# Substitutions in a minibinder against a HicB family antitoxin

The target is a type II toxin-antitoxin system HicB family antitoxin from Acidobacteriota, possibly a single domain of it.

Target sequence: MKKKLEYYLKLPYTLLVHRAADGVYEVSIAELDGCLSHGTTLEEALSMIEDAKRCWIEANLEAGDPIPKPDREYLTAMLELYDLHLARQQAV

Starting binder sequence: SRKLKVYDEIMSLQRQISKLMSSMRSTGDRSDEKHAELKQLRSQNKEKIAEFMQVLEEIAANQ

In silico complex, binder last:
């Protein structure tokens, strides 16, 4: 398990980061569904996303569920979702 | 629009997945029931992501 965890932790997943209007930093890992964090500083948000990523991978390894590897086509779709998310935040 | 509807559904699933994982970690609840719930949400999310990708392909094909 620990060797498998370190393998996935090193894969080039894409982090999506933006600062919301209220000043909170929002972070997600595009390829790992539900892997989200936030923080009032960038340092806090980045620390929290690393913890979330570790927990995401550990939960799937524990359950014997597949862990997605970075995939360009999937990332393209997630970037489109992210653009919509940002656009809807501006409209409010 | 169908694009925005599918987007809203995906965002809802993503938040539910994140909340469930956070709860499992904070309470230490690693039961088969919680893992099954997580797997069900991820399955639904995967289907909605596939639907979103199809919507994007249809839009591109109409240009």

All structures and binding effects here are computed rather than measured, and may be mistaken.

## p.Asp8Glu and p.Ile49Val

Q: What do the binder substitutions p.Asp8Glu and p.Ile49Val do to the strength of the complex?

A: They strengthen it greatly, by prediction. On helix 1, the longer Glu8 keeps the salt bridge to target Arg88. On helix 2, the smaller Val49 still rests against target Tyr74 and Met78. Binder Met11, Gln14 and Met21 gain contacts with target His85, Gly34 and Cys55, respectively, suggesting a closer fit, though neither substitution can be credited alone. This mutant becomes the parent sequence.

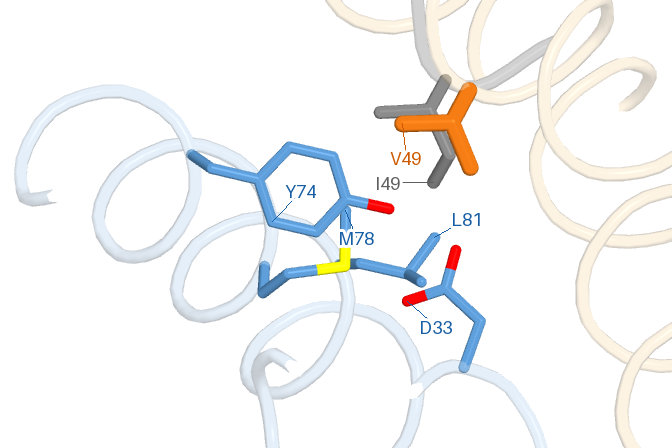
Binder p.Ile49Val near target Asp33, Tyr74, Met78 and Leu81, with the old side chain gray, the new one orange and target residues blue. Throughout, dashed lines are the polar contacts of just the one model drawn; only those that persist from model to model count as bonds in the text.

## p.Ser18Trp, p.Met21Phe and p.Leu56Gly

Q: Do you estimate that p.Ser18Trp, p.Met21Phe and p.Leu56Gly strengthen, weaken or preserve binding?

A: They weaken it greatly, by this estimate, leaving no reliable binding position. In the parent sequence, Ser18 meets target Leu36, Met21 meets target Cys55 and Trp56, and Leu56 meets target Ala77 and Glu80. The new rings may crowd helix 1's contacts, while glycine removes a side chain and tends to loosen helices.

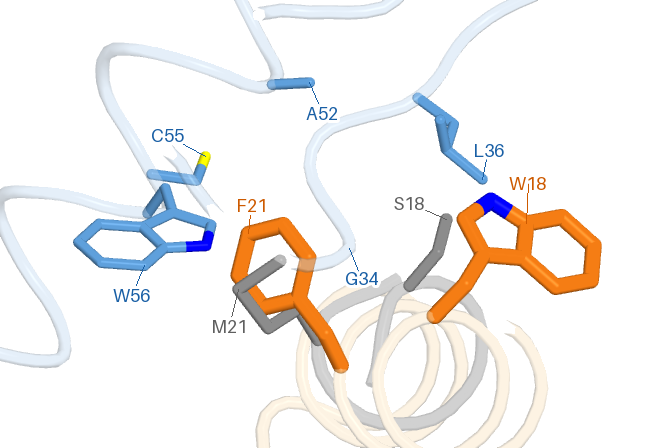
Binder p.Met21Phe and p.Ser18Trp near target Gly34, Leu36, Ala52, Cys55 and Trp56.

## p.Tyr7Phe, p.Met21Leu and p.Arg42Gln

Q: What is the expected effect of p.Tyr7Phe, p.Met21Leu and p.Arg42Gln on binding?

A: Essentially none is expected, so the parent sequence stays. Phe7 loses the hydrogen bond to target His85 but keeps its ring against target Leu81, Leu84, His85 and Arg88. Leu21 preserves methionine's contacts. Gln42 only grazes target Trp56 and Asn60, where arginine hydrogen-bonds to Asn60. Either these bonds matter little or something offsets their loss.

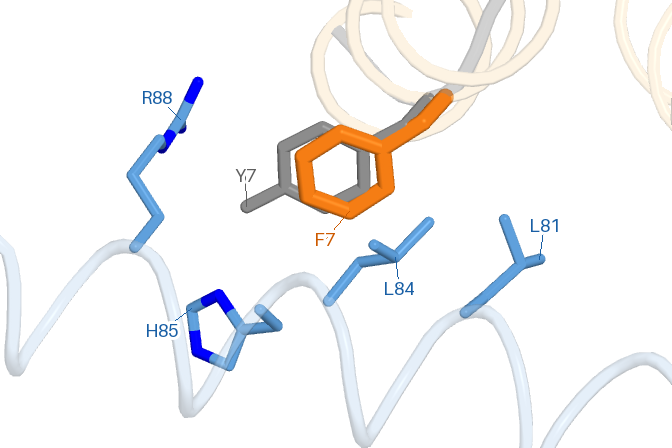
Binder p.Tyr7Phe near target Leu81, Leu84, His85 and Arg88.

## p.Met21Ser, p.Arg30Gln and p.Met53Arg

Q: Is the mutant with p.Met21Ser, p.Arg30Gln and p.Met53Arg going to bind worse?

A: Yes, it is predicted to bind much worse, and cannot be placed with confidence. Serine offers little to cover target Cys55 and Trp56, glutamine cannot reproduce the binder loop's salt bridge to target Glu62, and Arg53 brings charge to a nonpolar contact with target Ala77. Any of these could be responsible.

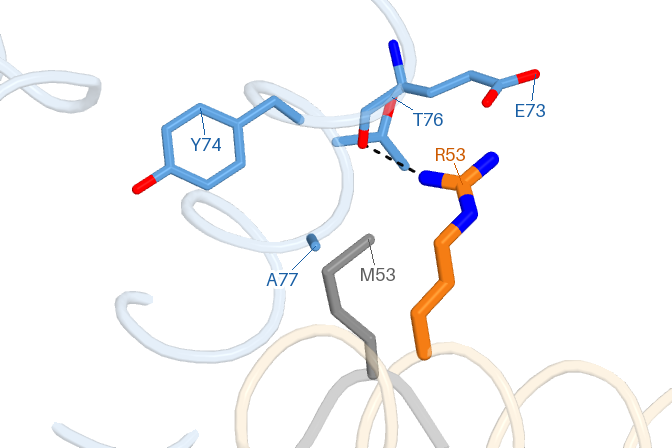
Binder p.Met53Arg near target Glu73, Tyr74, Thr76 and Ala77.

## p.Leu4Phe, p.Ile10Met and p.Leu38Phe

Q: How should the mutant with p.Leu4Phe, p.Ile10Met and p.Leu38Phe rank against the parent sequence?

A: Far below it in predicted binding, with its placement uncertain. Binder Leu4 and Ile10 lie against target Leu84 and Leu81, respectively, and binder Leu38 just brushes target Ala59. All the replacements remain hydrophobic, so shape may be the difficulty.

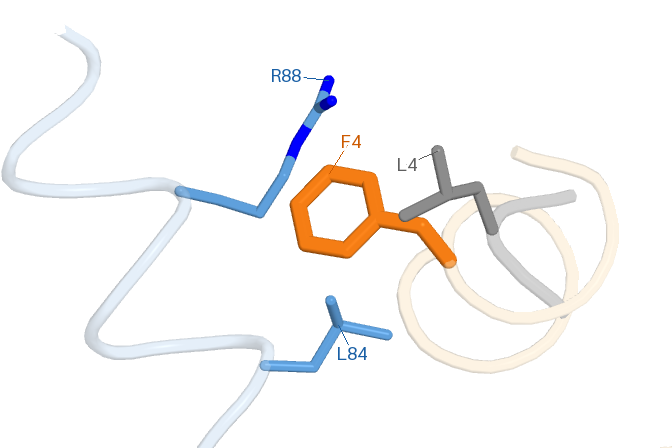
Binder p.Leu4Phe near target Leu84 and Arg88, with the mutant overlaid on the parent's pose.

## p.Leu4Phe and p.Arg30Ala

Q: Do p.Leu4Phe and p.Arg30Ala make this binder stickier to the target?

A: No, it is predicted to be less sticky. Phe4 retains leucine's contact with target Leu84, but Ala30 gives up the salt bridge to target Glu62 and makes no lasting contact. The missing charge pair is the likelier cause, although a cost from Phe4 cannot be excluded.

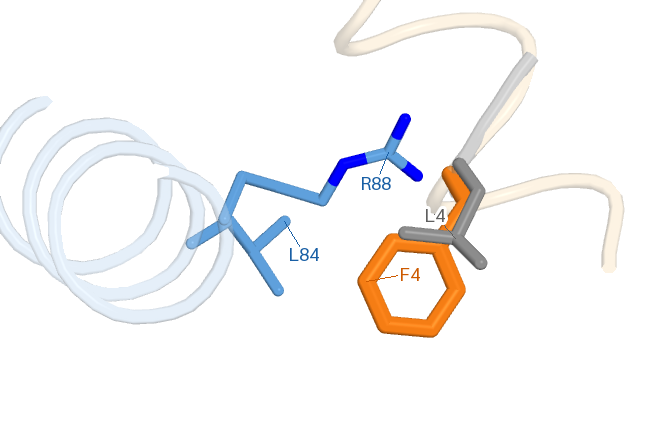
Binder p.Leu4Phe near target Leu84 and Arg88.

## p.Tyr7Phe, p.Lys34Ile and p.Lys46Arg

Q: What do p.Tyr7Phe, p.Lys34Ile and p.Lys46Arg do to the strength of the complex?

A: Nothing notable is predicted, and the parent sequence is retained. Phe7 stays against target Leu81, Leu84 and His85, losing the hydrogen bond and the contact with target Arg88. Binder Lys3 slips off target Leu84, and binder Met11 off Leu81 and His85, apparently at little cost. Positions 34 and 46, on helix 2, make no persistent target contact before or after.

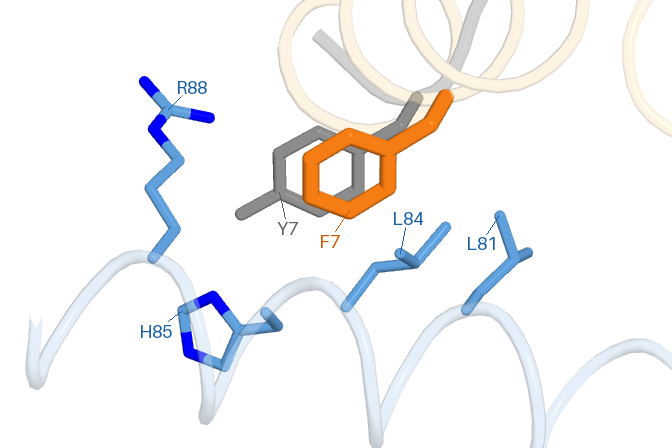
Binder p.Tyr7Phe near target Leu81, Leu84, His85 and Arg88.

## p.Ser18Lys and p.Met53Pro

Q: By your best estimate, do p.Ser18Lys and p.Met53Pro strengthen, weaken or preserve binding?

A: They weaken it sharply, by this estimate, and no dependable arrangement emerges. Lysine puts a long, charged side chain where serine meets hydrophobic target Leu36. Proline, lacking a backbone amide hydrogen, may distort helix 2 where Met53 touches target Ala77.

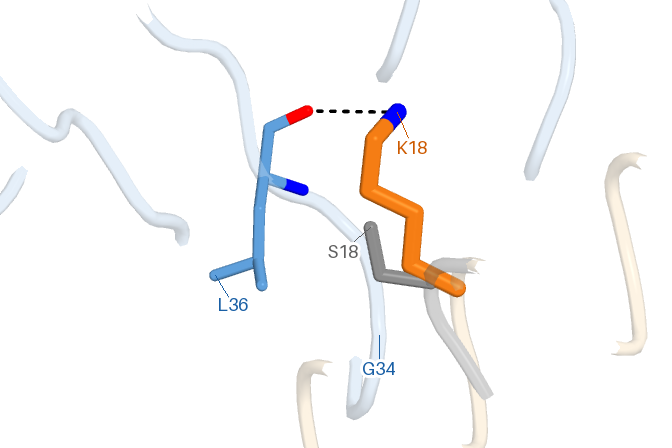
Binder p.Ser18Lys near target Gly34 and Leu36.

## p.Met11Lys, p.Arg25Met and p.Arg30Asn

Q: In short, what effect are p.Met11Lys, p.Arg25Met and p.Arg30Asn expected to have?

A: They are expected to diminish binding greatly, leaving the complex poorly defined. Lys11 introduces charge where methionine covers target Leu81 and His85. Met25 removes a positive charge beside target Asp51, and Asn30 cannot form the salt bridge to target Glu62. Together they plausibly spoil the match of charges.

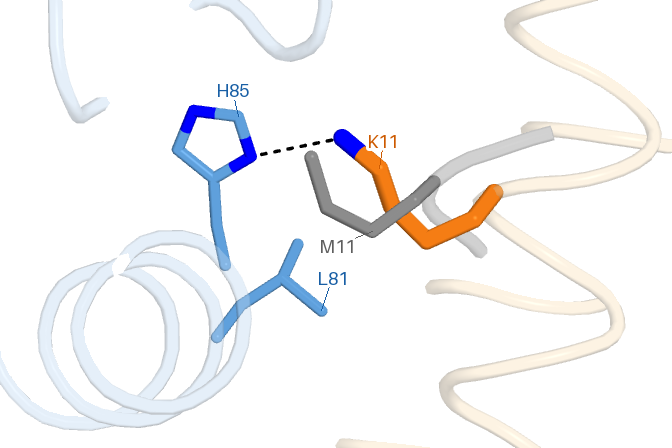
Binder p.Met11Lys near target Leu81 and His85.

## p.Arg42Gln and p.Val49Ile

Q: Will the mutant with p.Arg42Gln and p.Val49Ile bind worse?

A: Yes, far worse in the prediction, with no trustworthy fit. Glutamine shortens the side chain that hydrogen-bonds to target Asn60, and isoleucine restores bulk against target Tyr74 and Met78. Gln42 is tolerated earlier, alongside Phe7 and Leu21, so suspicion falls on Ile49. Yet the starting binder fits with isoleucine, so the combination may matter.

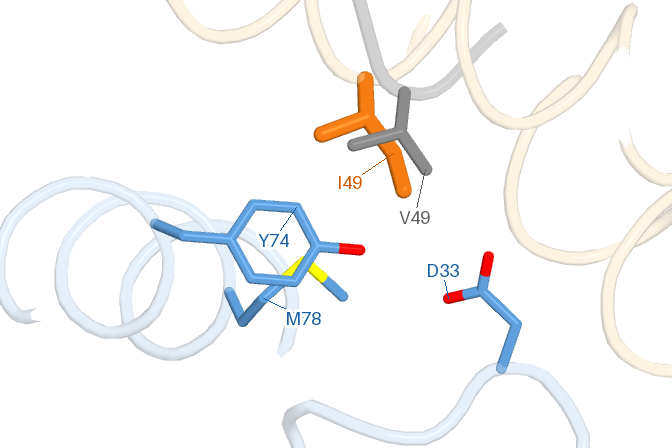
Binder p.Val49Ile near target Asp33, Tyr74 and Met78.

## p.Arg42Phe and p.Met53Ala

Q: Where does the mutant with p.Arg42Phe and p.Met53Ala rank against the parent sequence?

A: Far below it in predicted binding, and its position on the target is unresolved. Phenylalanine's ring cannot replace arginine's hydrogen bond to target Asn60, while alanine probably falls short of target Ala77. Helix 2 may thus lose its grip at separate points.

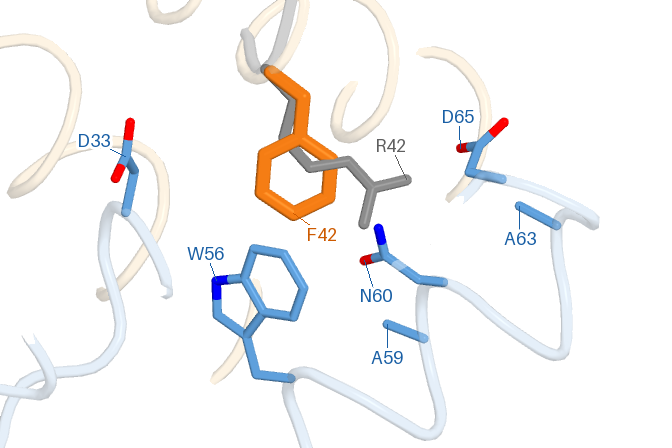
Binder p.Arg42Phe near target Asp33, Trp56, Ala59, Asn60, Ala63 and Asp65, with the mutant overlaid on the parent's pose.

## p.Met21Gln and p.Arg42Thr

Q: Do p.Met21Gln and p.Arg42Thr make the binder stickier?

A: No, much less sticky by prediction, with no convincing bound arrangement. Glutamine is close to methionine in length but polar, probably a poor match for target Cys55 and Trp56. Threonine may be too short to reach target Asn60 as arginine does.

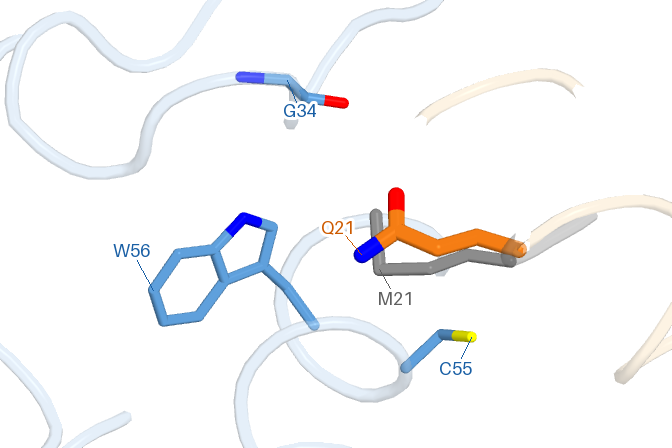
Binder p.Met21Gln near target Gly34, Cys55 and Trp56, with the mutant overlaid on the parent's pose.

## p.Asn45Trp and p.Lys46Gln

Q: What do p.Asn45Trp and p.Lys46Gln do to the strength of the complex?

A: They are predicted to weaken it greatly, leaving its geometry uncertain. Binder Asn45 sits against target Asp33 and hydrogen-bonds to it, an arrangement that bulky tryptophan is unlikely to preserve. Binder Lys46 has no stable target contact to lose, making Trp45 the stronger suspect.

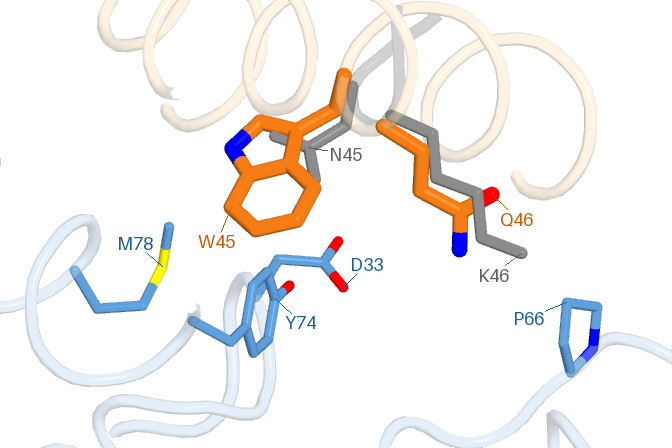
Binder p.Asn45Trp and p.Lys46Gln near target Asp33, Pro66, Tyr74 and Met78.

## p.Arg42His, p.Phe52Leu and p.Leu56Met

Q: Would you estimate that p.Arg42His, p.Phe52Leu and p.Leu56Met strengthen, weaken or preserve binding?

A: They weaken it greatly, by this estimate, and the mutant finds no clear seat. Histidine may miss the hydrogen bond to target Asn60. Leu52 removes the ring lying against target Glu80 and Leu81, and Met56 puts a more flexible chain beside target Ala77 and Glu80. Their separate costs are unknown.

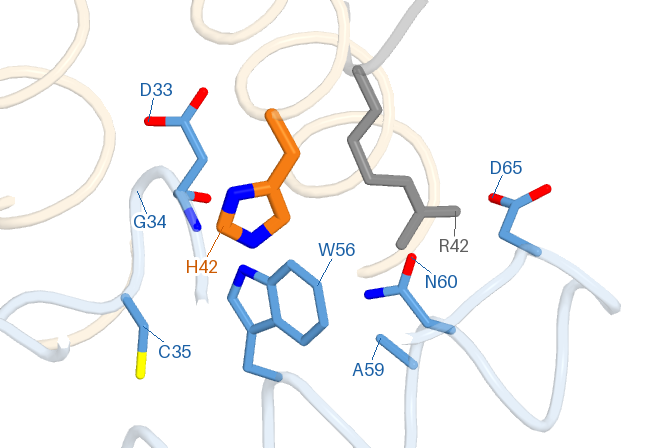
Binder p.Arg42His near target Asp33, Gly34, Cys35, Trp56, Ala59, Asn60 and Asp65.

## p.Met21Leu, p.Arg42Gln and p.Lys46Arg

Q: Briefly, what is the expected effect of p.Met21Leu, p.Arg42Gln and p.Lys46Arg?

A: They are expected to enhance binding, and all carry into the new parent sequence. Leu21 keeps a hydrophobic surface against target Cys55 and Trp56, Gln42 here preserves the hydrogen bond to target Asn60, and Arg46 makes no lasting target contact. These unchanged contacts do not explain the gain. Leu21 and Gln42 bring no gain in the earlier mutant with Phe7 and Lys46, so context seems to matter.

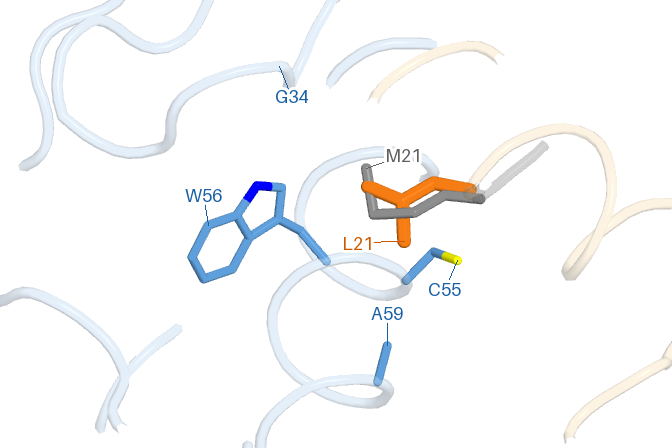
Binder p.Met21Leu near target Gly34, Cys55, Trp56 and Ala59.

## p.Leu4Tyr, p.Tyr7Met and p.Val49Leu

Q: Is the mutant with p.Leu4Tyr, p.Tyr7Met and p.Val49Leu going to bind worse?

A: Yes, much worse by prediction, with no credible placement. Tyr4 adds bulk where leucine now only skims target Leu84 and Arg88. Met7 removes the ring spanning target Leu81, Leu84, His85 and Arg88. Leu49 enlarges the side chain facing target Tyr74 and Met78, and may crowd them, as Ile49 might.

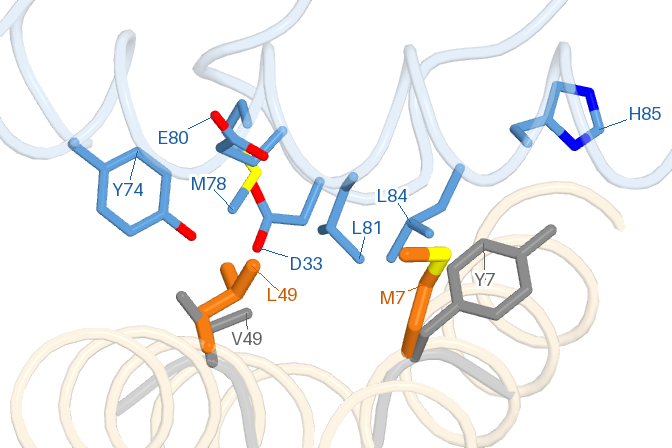
Binder p.Tyr7Met and p.Val49Leu near target Asp33, Tyr74, Met78, Glu80, Leu81, Leu84 and His85, with the mutant overlaid on the parent's pose.

## p.Val6Leu, p.Tyr7Phe and p.Lys34Ile

Q: How should the mutant with p.Val6Leu, p.Tyr7Phe and p.Lys34Ile rank against the parent sequence?

A: Above it in predicted binding, so it becomes the parent sequence. Phe7 keeps tyrosine's contacts with target Leu81, Leu84, His85 and Arg88, while positions 6 and 34 still form no steady target contacts. Binder Lys3 shifts from target Leu84 to Glu80, and binder Met24 replaces His35 against target Ala59. Leucine favors helices more than valine does and may steady helix 1, but the contacts leave the cause open.

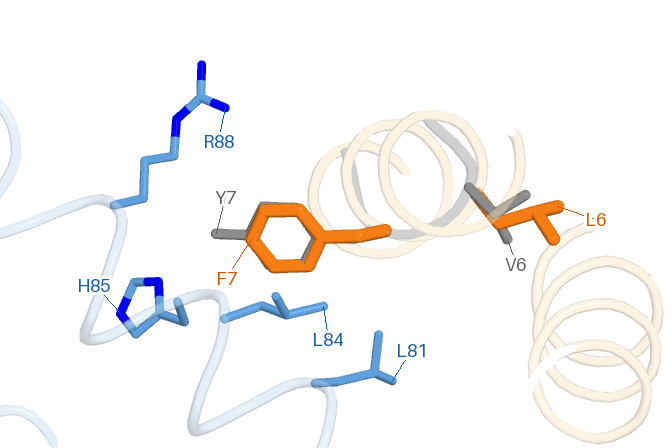
Binder p.Tyr7Phe and p.Val6Leu near target Leu81, Leu84, His85 and Arg88.

## p.Glu8Ala, p.Ile10Lys and p.Leu21Lys

Q: Do p.Glu8Ala, p.Ile10Lys and p.Leu21Lys make this binder stickier?

A: No, it is predicted to be far less sticky and cannot be reliably positioned, so the parent sequence stands. Ala8 cannot form the salt bridge to target Arg88. Lys10 and Lys21 put charges into hydrophobic contacts, at target Leu81 and at target Cys55 and Trp56, respectively, where shedding water is probably costly.

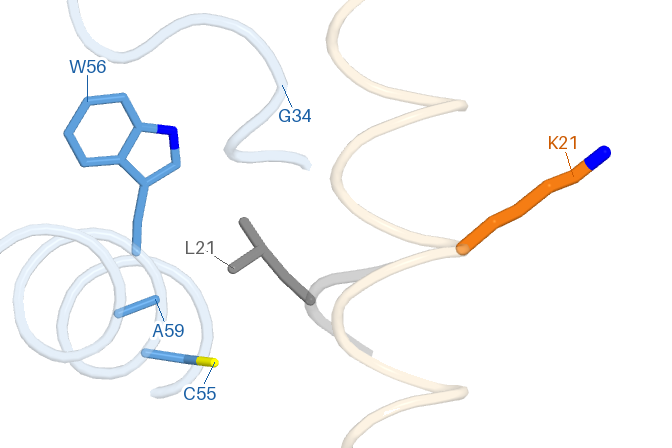
Binder p.Leu21Lys near target Gly34, Cys55, Trp56 and Ala59, with the mutant overlaid on the parent's pose.

## The resulting design

The best design carries p.Val6Leu, p.Tyr7Phe, p.Asp8Glu, p.Met21Leu, p.Lys34Ile, p.Arg42Gln, p.Lys46Arg and p.Ile49Val. It is predicted to bind far better than the starting binder, with a confidently modelled interface.

Final binder sequence: SRKLKLFEEIMSLQRQISKLLSSMRSTGDRSDEIHAELKQLQSQNREKVAEFMQVLEEIAANQ

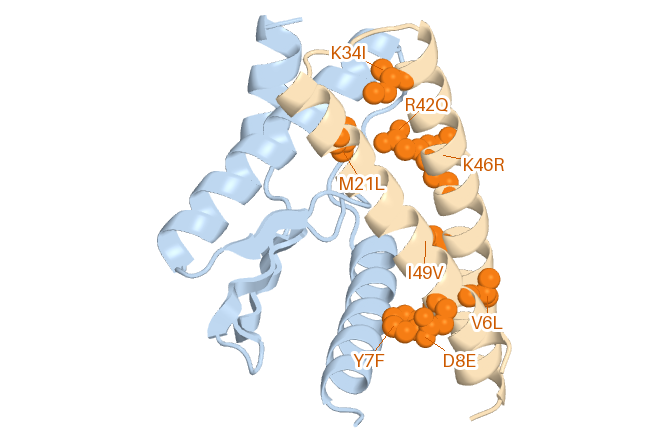
The whole final complex, with the target pale blue, the binder pale orange and side chains that differ from the start as orange spheres.

## What this target wants from a binder

The predictions favor hydrophobic cover for the target's helical surface from Tyr74 to Arg88. The binder supplies an aromatic ring at position 7, whose hydroxyl appears dispensable, together with Ile10, a compact Val49, Phe52, Met53 and Leu56. Target Cys55 and Trp56 favor a medium-sized aliphatic residue, leucine or methionine, at binder position 21. Beside target Leu36, the small binder Ser18 is preferred.

Polar pairs complete the modelled interface. Binder Lys3, Glu8, Arg30 and Lys39 form salt bridges with target Glu80, Arg88, Glu62 and Asp65, respectively. Binder Asn45 hydrogen-bonds to target Asp33, and binder His35 to target Glu62. Binder position 42 suits arginine or, in some combinations, glutamine, although its bond to target Asn60 is not a feature of the final model. Binder Glu57 remains near the like-charged target Glu73, an untested possible weakness.

Most substitutions come in groups, so the warnings are inferences. The predictions disfavor charged or polar residues in the hydrophobic contacts, extra bulk at binder positions 18, 45 and 49, loss of binder Arg30, and glycine or proline in helix 2.